Researcher: A phenylalanine in a target loop lies between the heavy and light chains of this antibody Fv. The target is holo-[acyl-carrier-protein] synthase from Spirochaetia: MIHGIGVDIVHVPEFAAALKEPGTTFFQRYFSRVECDYCEFAPYDQRAYRYAVRYAAKEACLKALDGARIHSPAAFRFEYPEASVCKDEYGRPYFQFHGRLADYVSALQLQSRLSLSHTGDYAIAQVSMECVV

The starting design is: VH: DVQLQESGPSLVKPSQTLSLTCSVTGDSVSDGLWSWIRKFPGNRLEYMGYVDDGDGIYYNPSLKSRISITRDTSKNQYYLDLNSVTTEDTATYYCANGAGRYWGQGTLVTVSA VL: DIVLTQSPATLSVTPGNSVSLSCRASQSVSNDLHWYQQKSHESPRLLIKFASQSLSGIPSRFSGSGSGTDFTLSINSVETEDFGMYFCQQLMQLPLTFGGGTKLEIK

Structure prediction before any mutation:
């Protein structure tokens, strides 16, 4: 049973400019250490895209969690590093949840699905949350 | 942590293909960016190219028609093929995660008759 | 191609003293510059990422500074284990390029 669906689109060049801001806490706020290690040792253009699509994934995740809350205020906030984007042995993206978000997802018995894509200057992420009971 | 180990021949004849294997532990070659870098006699480093998880491939233009970088996710390995080698391809060859986050130990490949 | 020029080519130092190594880029690389150490018979080791960011497991005596075209690696109170080659690398533009290196040796 679908609990919710989220989508987010990021304009990579505008996102990339934020990554170069001196003294930024942006990386600490939005990405796990695993994600930073994955993204930071790539050429600039590849790096900006890799961060952008992961940022979009977290925004889409938030929207998918709110899918059952139509007409209600958002009730749950998570620190974005708690929704860490990983790849399986075949390169398929998925979430690994941590901290309070992991407890919340487990309590609601949710299973996530994640898909990522990009073209030109844009990166997109789609998340579905499915109740397994 | 990520560990990388190069393997392959230490001696290759001119005009042959140099083929090297990088074996990876502690991470999956299906994820991230995986590079080959070489160091010539005289300490000059050259970035050769990469394969990434989006089927993206990059080859240094200085090598473009001679180089191929591929991977085998079932063995957790990735490979370098360098065609039509000359004595100027004599170098220590390194595999690396990303553009240099983690490096293998390096393997010296000599090209001579 | 972005050329990275390292100076000096060789730097002789007495252990306990501090040194600075220079890397200059032929065009701006913003903060996309990394520093590596390579000791004899070893592979390169990442010391400093993004011009000035430290890494876990790297002694605090290593620090980096600079942005754009001029970068410096500083080693405060050099230890005998610090002797070897030091390289800079830029990730701003393909092809990725390295500097020619600075050899740090005992005086």

Modeller: That is F41, surrounded by heavy R101 and light H34, L46 and L91. Numbering runs sequentially along each chain, and residues not marked heavy or light are the target's. Every structure and outcome here is a computed prediction, with no assay behind it.

Researcher: In the first round, does light M92->N weaken binding?

Modeller: Yes, it is predicted to be weaker. Light M92, in CDR-L3, rests against Y44. Shorter, polar asparagine probably covers that ring less well, though the variant has no reliable pose to confirm this.

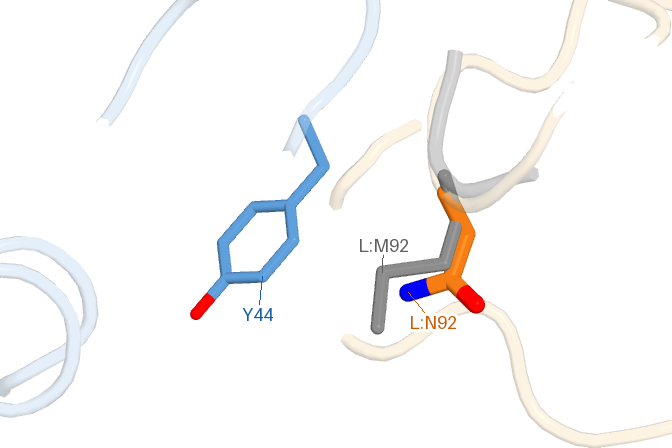
Light M92->N beside Y44, overlaid on the earlier pose, with the old side chain gray, the new one orange and target residues blue. In every panel, a dashed line is a polar contact in that particular model; the discussion ignores those that don't recur across predictions.

Researcher: Does heavy S30->L/light L91->F bind more tightly or more loosely than the incumbent?

Modeller: Far more loosely, by prediction. Heavy S30, in CDR-H1, hydrogen-bonds to the D88 backbone, which leucine's side chain cannot do. Light L91 lies against F41 and shares a backbone hydrogen bond with Y44, so a ring might crowd it. The pose is uncertain, and either mutation could be responsible.

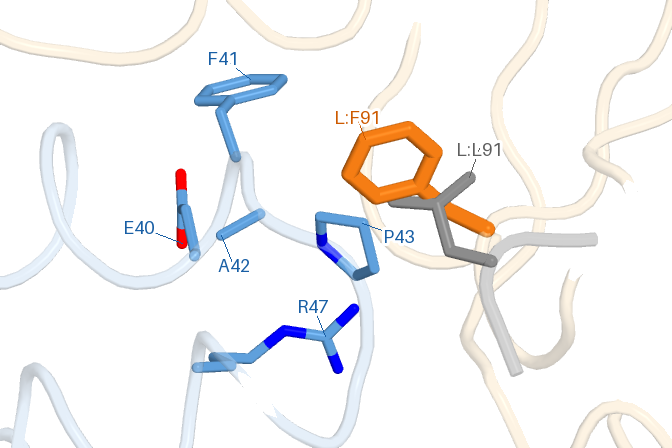
Light L91->F with E40, F41, A42, P43 and R47.

Researcher: Describe how heavy S30->T/light L91->R compares.

Modeller: Modelled binding is far weaker, with no settled pose. Threonine keeps the hydroxyl, but arginine brings positive charge beside F41 and near R47. That makes light 91 a suspect, without isolating it.

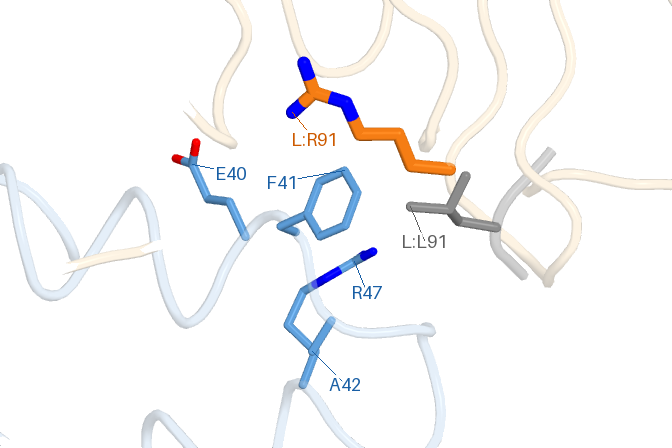
Light L91->R with E40, F41, A42 and R47.

Researcher: Does light D32->K make a weaker binder?

Modeller: Yes, far weaker in the prediction. Light D32, in CDR-L1, forms salt bridges with K20 and R47. The variant cannot be placed reliably, but lysine presumably turns that attraction into repulsion.

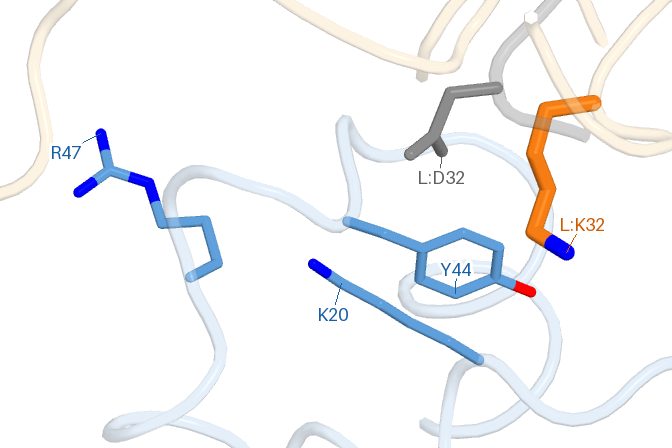
Light D32->K with K20, Y44 and R47.

Researcher: Is heavy G32->F/light M92->N tighter or looser?

Modeller: Tighter, as computed, and it becomes the incumbent. Heavy G32 only grazes Y38 and R50, whereas phenylalanine fills the space against Y38, F41, A42 and R50. Light N92 hardly reaches Y44 and is unfavorable alone, so the ring likely supplies the gain. Heavy D31 also gains a hydrogen bond to Y38 and a salt bridge with K87, while heavy D52 and D53 lose their bridges to R50 and K87, respectively.

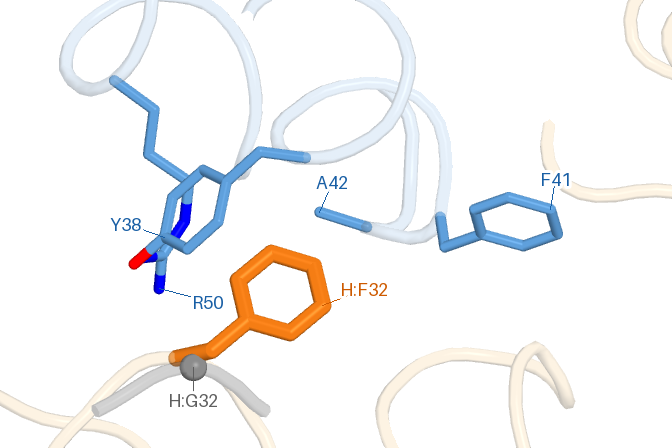
Heavy G32->F with Y38, F41, A42 and R50, the old binder overlaid on the new pose.

Researcher: How does light L96->N compare with that incumbent?

Modeller: It is expected to bind far more weakly. Light L96, in CDR-L3, sits against P43. No dependable pose emerges, but a polar amide is probably a poor partner for proline's nonpolar ring.

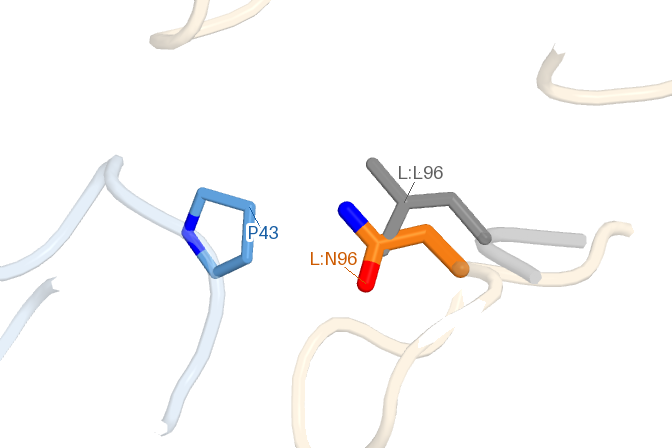
Light L96->N beside P43.

Researcher: Does light F50->V weaken binding?

Modeller: No, predicted binding is about unchanged, so the incumbent stays. Valine touches E40 as phenylalanine does, although light H34 loses contact with F41. This CDR-L2 position apparently needs no ring.

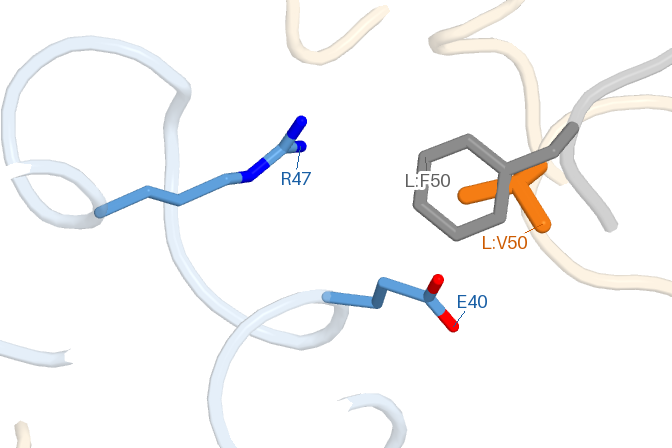
Light F50->V with E40 and R47.

Researcher: Is heavy G100->F/light K49->H tighter or looser?

Modeller: Far looser in the model, with its placement unresolved. Light K49, a framework residue, forms salt bridges with D37 and E40, which mostly neutral histidine would struggle to keep. Heavy G100, in CDR-H3, just brushes F41 and may lack room for a ring. Their effects cannot be separated.

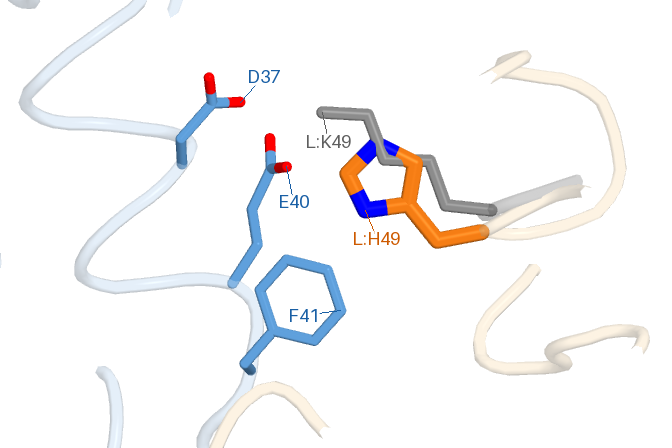
Light K49->H with D37, E40 and F41, overlaid on the earlier pose.

Researcher: Describe the binding of heavy D31->G/heavy R101->Y.

Modeller: It is predicted to be far weaker, and the pose changes. Heavy D31 engages Y38, K87 and G91, while glycine merely skims V34. Heavy R101 lies against F41, while tyrosine meets R33 and C36 instead. Losing either anchor might explain the shift.

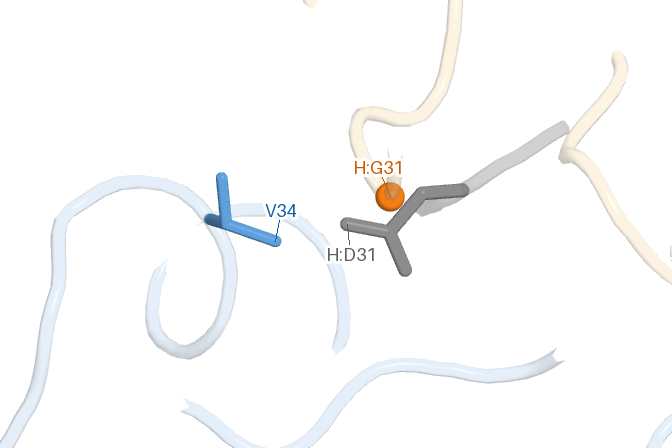
Heavy D31->G near V34, the old binder overlaid on the new pose.

Researcher: Does heavy L33->Y/heavy R101->L make a weaker binder?

Modeller: Yes, far weaker as modelled, and without a clear pose. Heavy L33 fits against A42 and Q46, where tyrosine may be too bulky. Leucine at heavy 101 lacks arginine's reach and charge. Neither mutation appears alone.

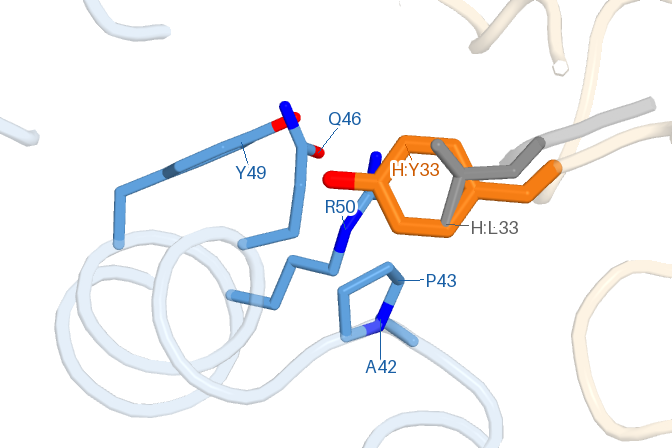
Heavy L33->Y with A42, P43, Q46, Y49 and R50, overlaid on the earlier pose.

Researcher: Is heavy D31->G/heavy D52->F tighter or looser?

Modeller: Far looser, the prediction says, and no pose is trustworthy. Glycine again removes the side chain serving Y38 and K87. Heavy D52, in CDR-H2, hydrogen-bonds to Q46, and phenylalanine puts nonpolar bulk in that polar spot. Both may contribute.

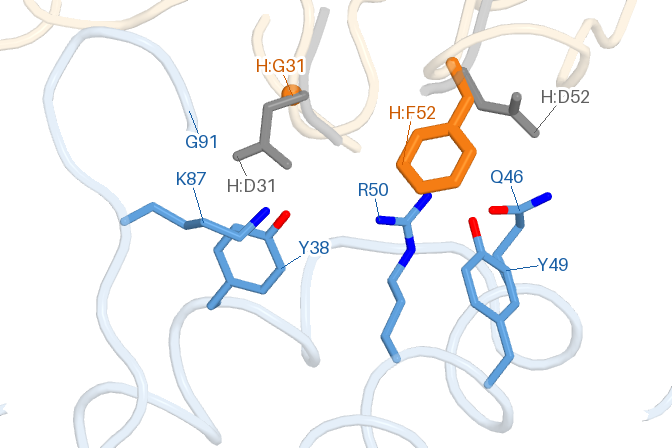
Heavy D31->G/heavy D52->F with Y38, Q46, Y49, R50, K87 and G91, overlaid on the earlier pose.

Researcher: How does heavy D52->N/light K49->R compare?

Modeller: Computed binding is far weaker, with no firm placement. Asparagine could still hydrogen-bond to Q46, and arginine keeps the charge facing D37 and E40. The old contacts do not explain so large a drop.

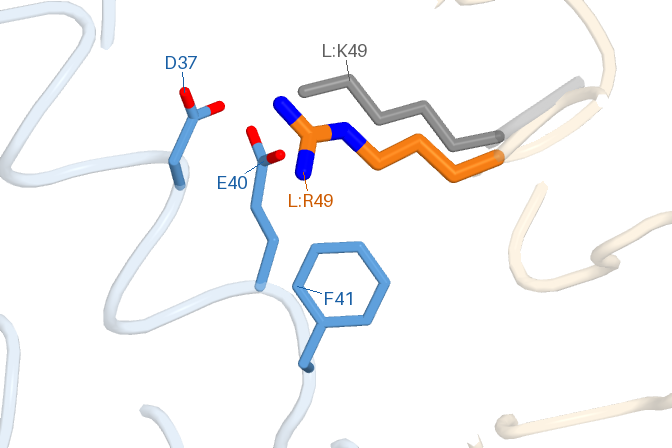
Light K49->R with D37, E40 and F41, overlaid on the earlier pose.

Researcher: Does heavy D53->S/heavy G98->Q weaken binding?

Modeller: Yes, greatly, in the prediction. Heavy D53 hydrogen-bonds to Y49 and pairs with R50, and serine removes its charge. Heavy G98 scarcely meets F41, and glutamine adds a neutral side chain there. Without a credible pose, the lost charge is only a plausible cause.

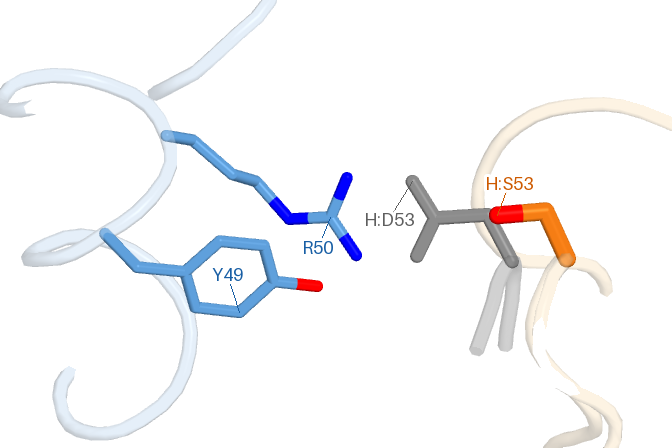
Heavy D53->S with Y49 and R50, overlaid on the earlier pose.

Researcher: Is heavy Y50->W/heavy R101->D tighter or looser?

Modeller: It is expected to be far looser, and its pose is undetermined. Heavy Y50 leans on Q46 and hydrogen-bonds to it, while tryptophan is larger and lacks the hydroxyl. Aspartate shortens heavy 101 beside F41 and could repel D37. Neither effect is isolated.

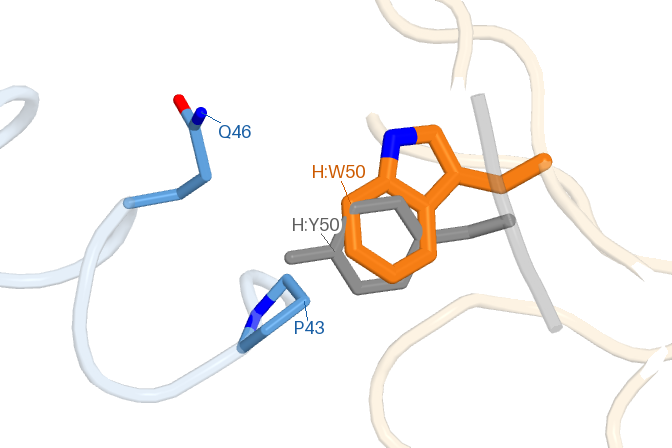
Heavy Y50->W with P43 and Q46.

Researcher: Describe how light S30->Y compares.

Modeller: It is predicted to bind more tightly and becomes the incumbent. Light S30, in CDR-L1, has no consistent contact, whereas tyrosine reaches K20. An aromatic face suits lysine's long, positively tipped chain, which probably explains the gain. Heavy S30 also picks up a hydrogen bond to the Y90 backbone, while heavy D53 loses its bond to Y49.

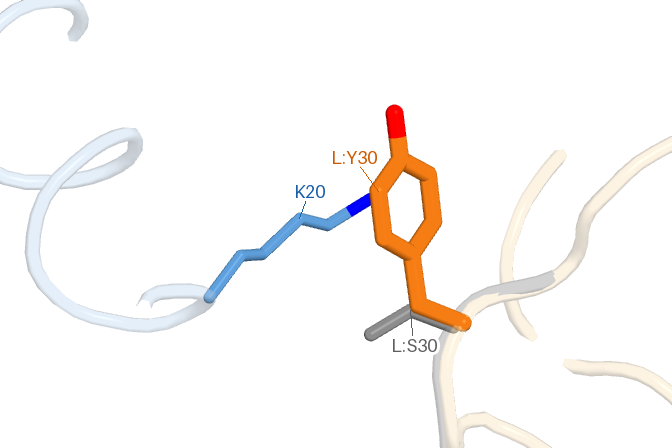
Light S30->Y beside K20, the old binder overlaid on the new pose.

Researcher: Does heavy D52->S/heavy G98->D make a weaker binder?

Modeller: No, a stronger one by prediction, and both mutations are kept. Heavy S52 gives up the hydrogen bond to Q46, so that bond seems dispensable. Heavy D98 presses against F41 and forms a salt bridge with R50, which neither glycine nor glutamine can offer. Heavy F32 trades its contacts with F41, A42 and R50 for a backbone hydrogen bond to Y38, and heavy L33 and Y50 reach P43. The new bridge is an appealing explanation, but the pair shares the credit.

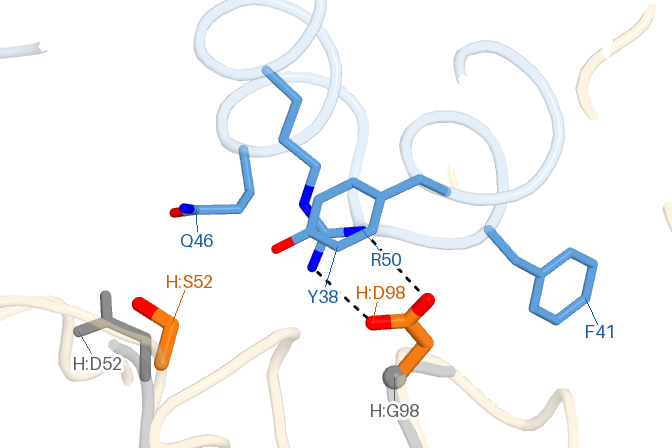
Heavy D52->S/heavy G98->D with Y38, F41, Q46 and R50.

Researcher: Which design is best overall?

Modeller: That one, carrying heavy G32->F/heavy D52->S/heavy G98->D/light S30->Y/light M92->N. Its predicted binding is far better than the start's, though confidence in the interface is moderate. Its sequence is: VH: DVQLQESGPSLVKPSQTLSLTCSVTGDSVSDFLWSWIRKFPGNRLEYMGYVSDGDGIYYNPSLKSRISITRDTSKNQYYLDLNSVTTEDTATYYCANDAGRYWGQGTLVTVSA VL: DIVLTQSPATLSVTPGNSVSLSCRASQSVYNDLHWYQQKSHESPRLLIKFASQSLSGIPSRFSGSGSGTDFTLSINSVETEDFGMYFCQQLNQLPLTFGGGTKLEIK

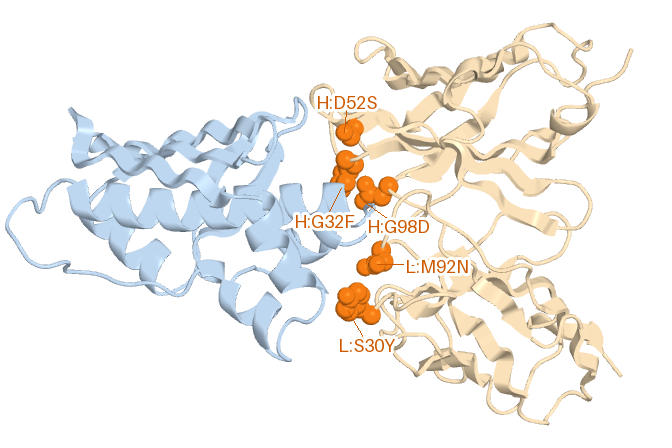
The final complex, with the target pale blue, the binder pale orange and side chains that differ from the start as orange spheres.

Researcher: What does this target want from a binder?

Modeller: The predictions favor enclosing the F41 to Y44 loop. Leucines at heavy 33 and light 46, 91, 94 and 96 supply nonpolar cover, heavy R101 flanks F41, and heavy A99 and light L91 make backbone hydrogen bonds. Aromatic rings suit heavy 32, against Y38, and light 30, against K20, while light 50 tolerates valine.

Around that core they favor complementary charge: aspartate at light 32 for R47, at heavy 31 and 53 for K87, and at heavy 98 for R50, with lysine at light 49 for E40.

The clearest things to avoid are positive charge at light 32 and a polar amide at light 96. Replacing light L91, light K49, heavy D31 or heavy R101 also looks risky, though that evidence comes only from paired mutations.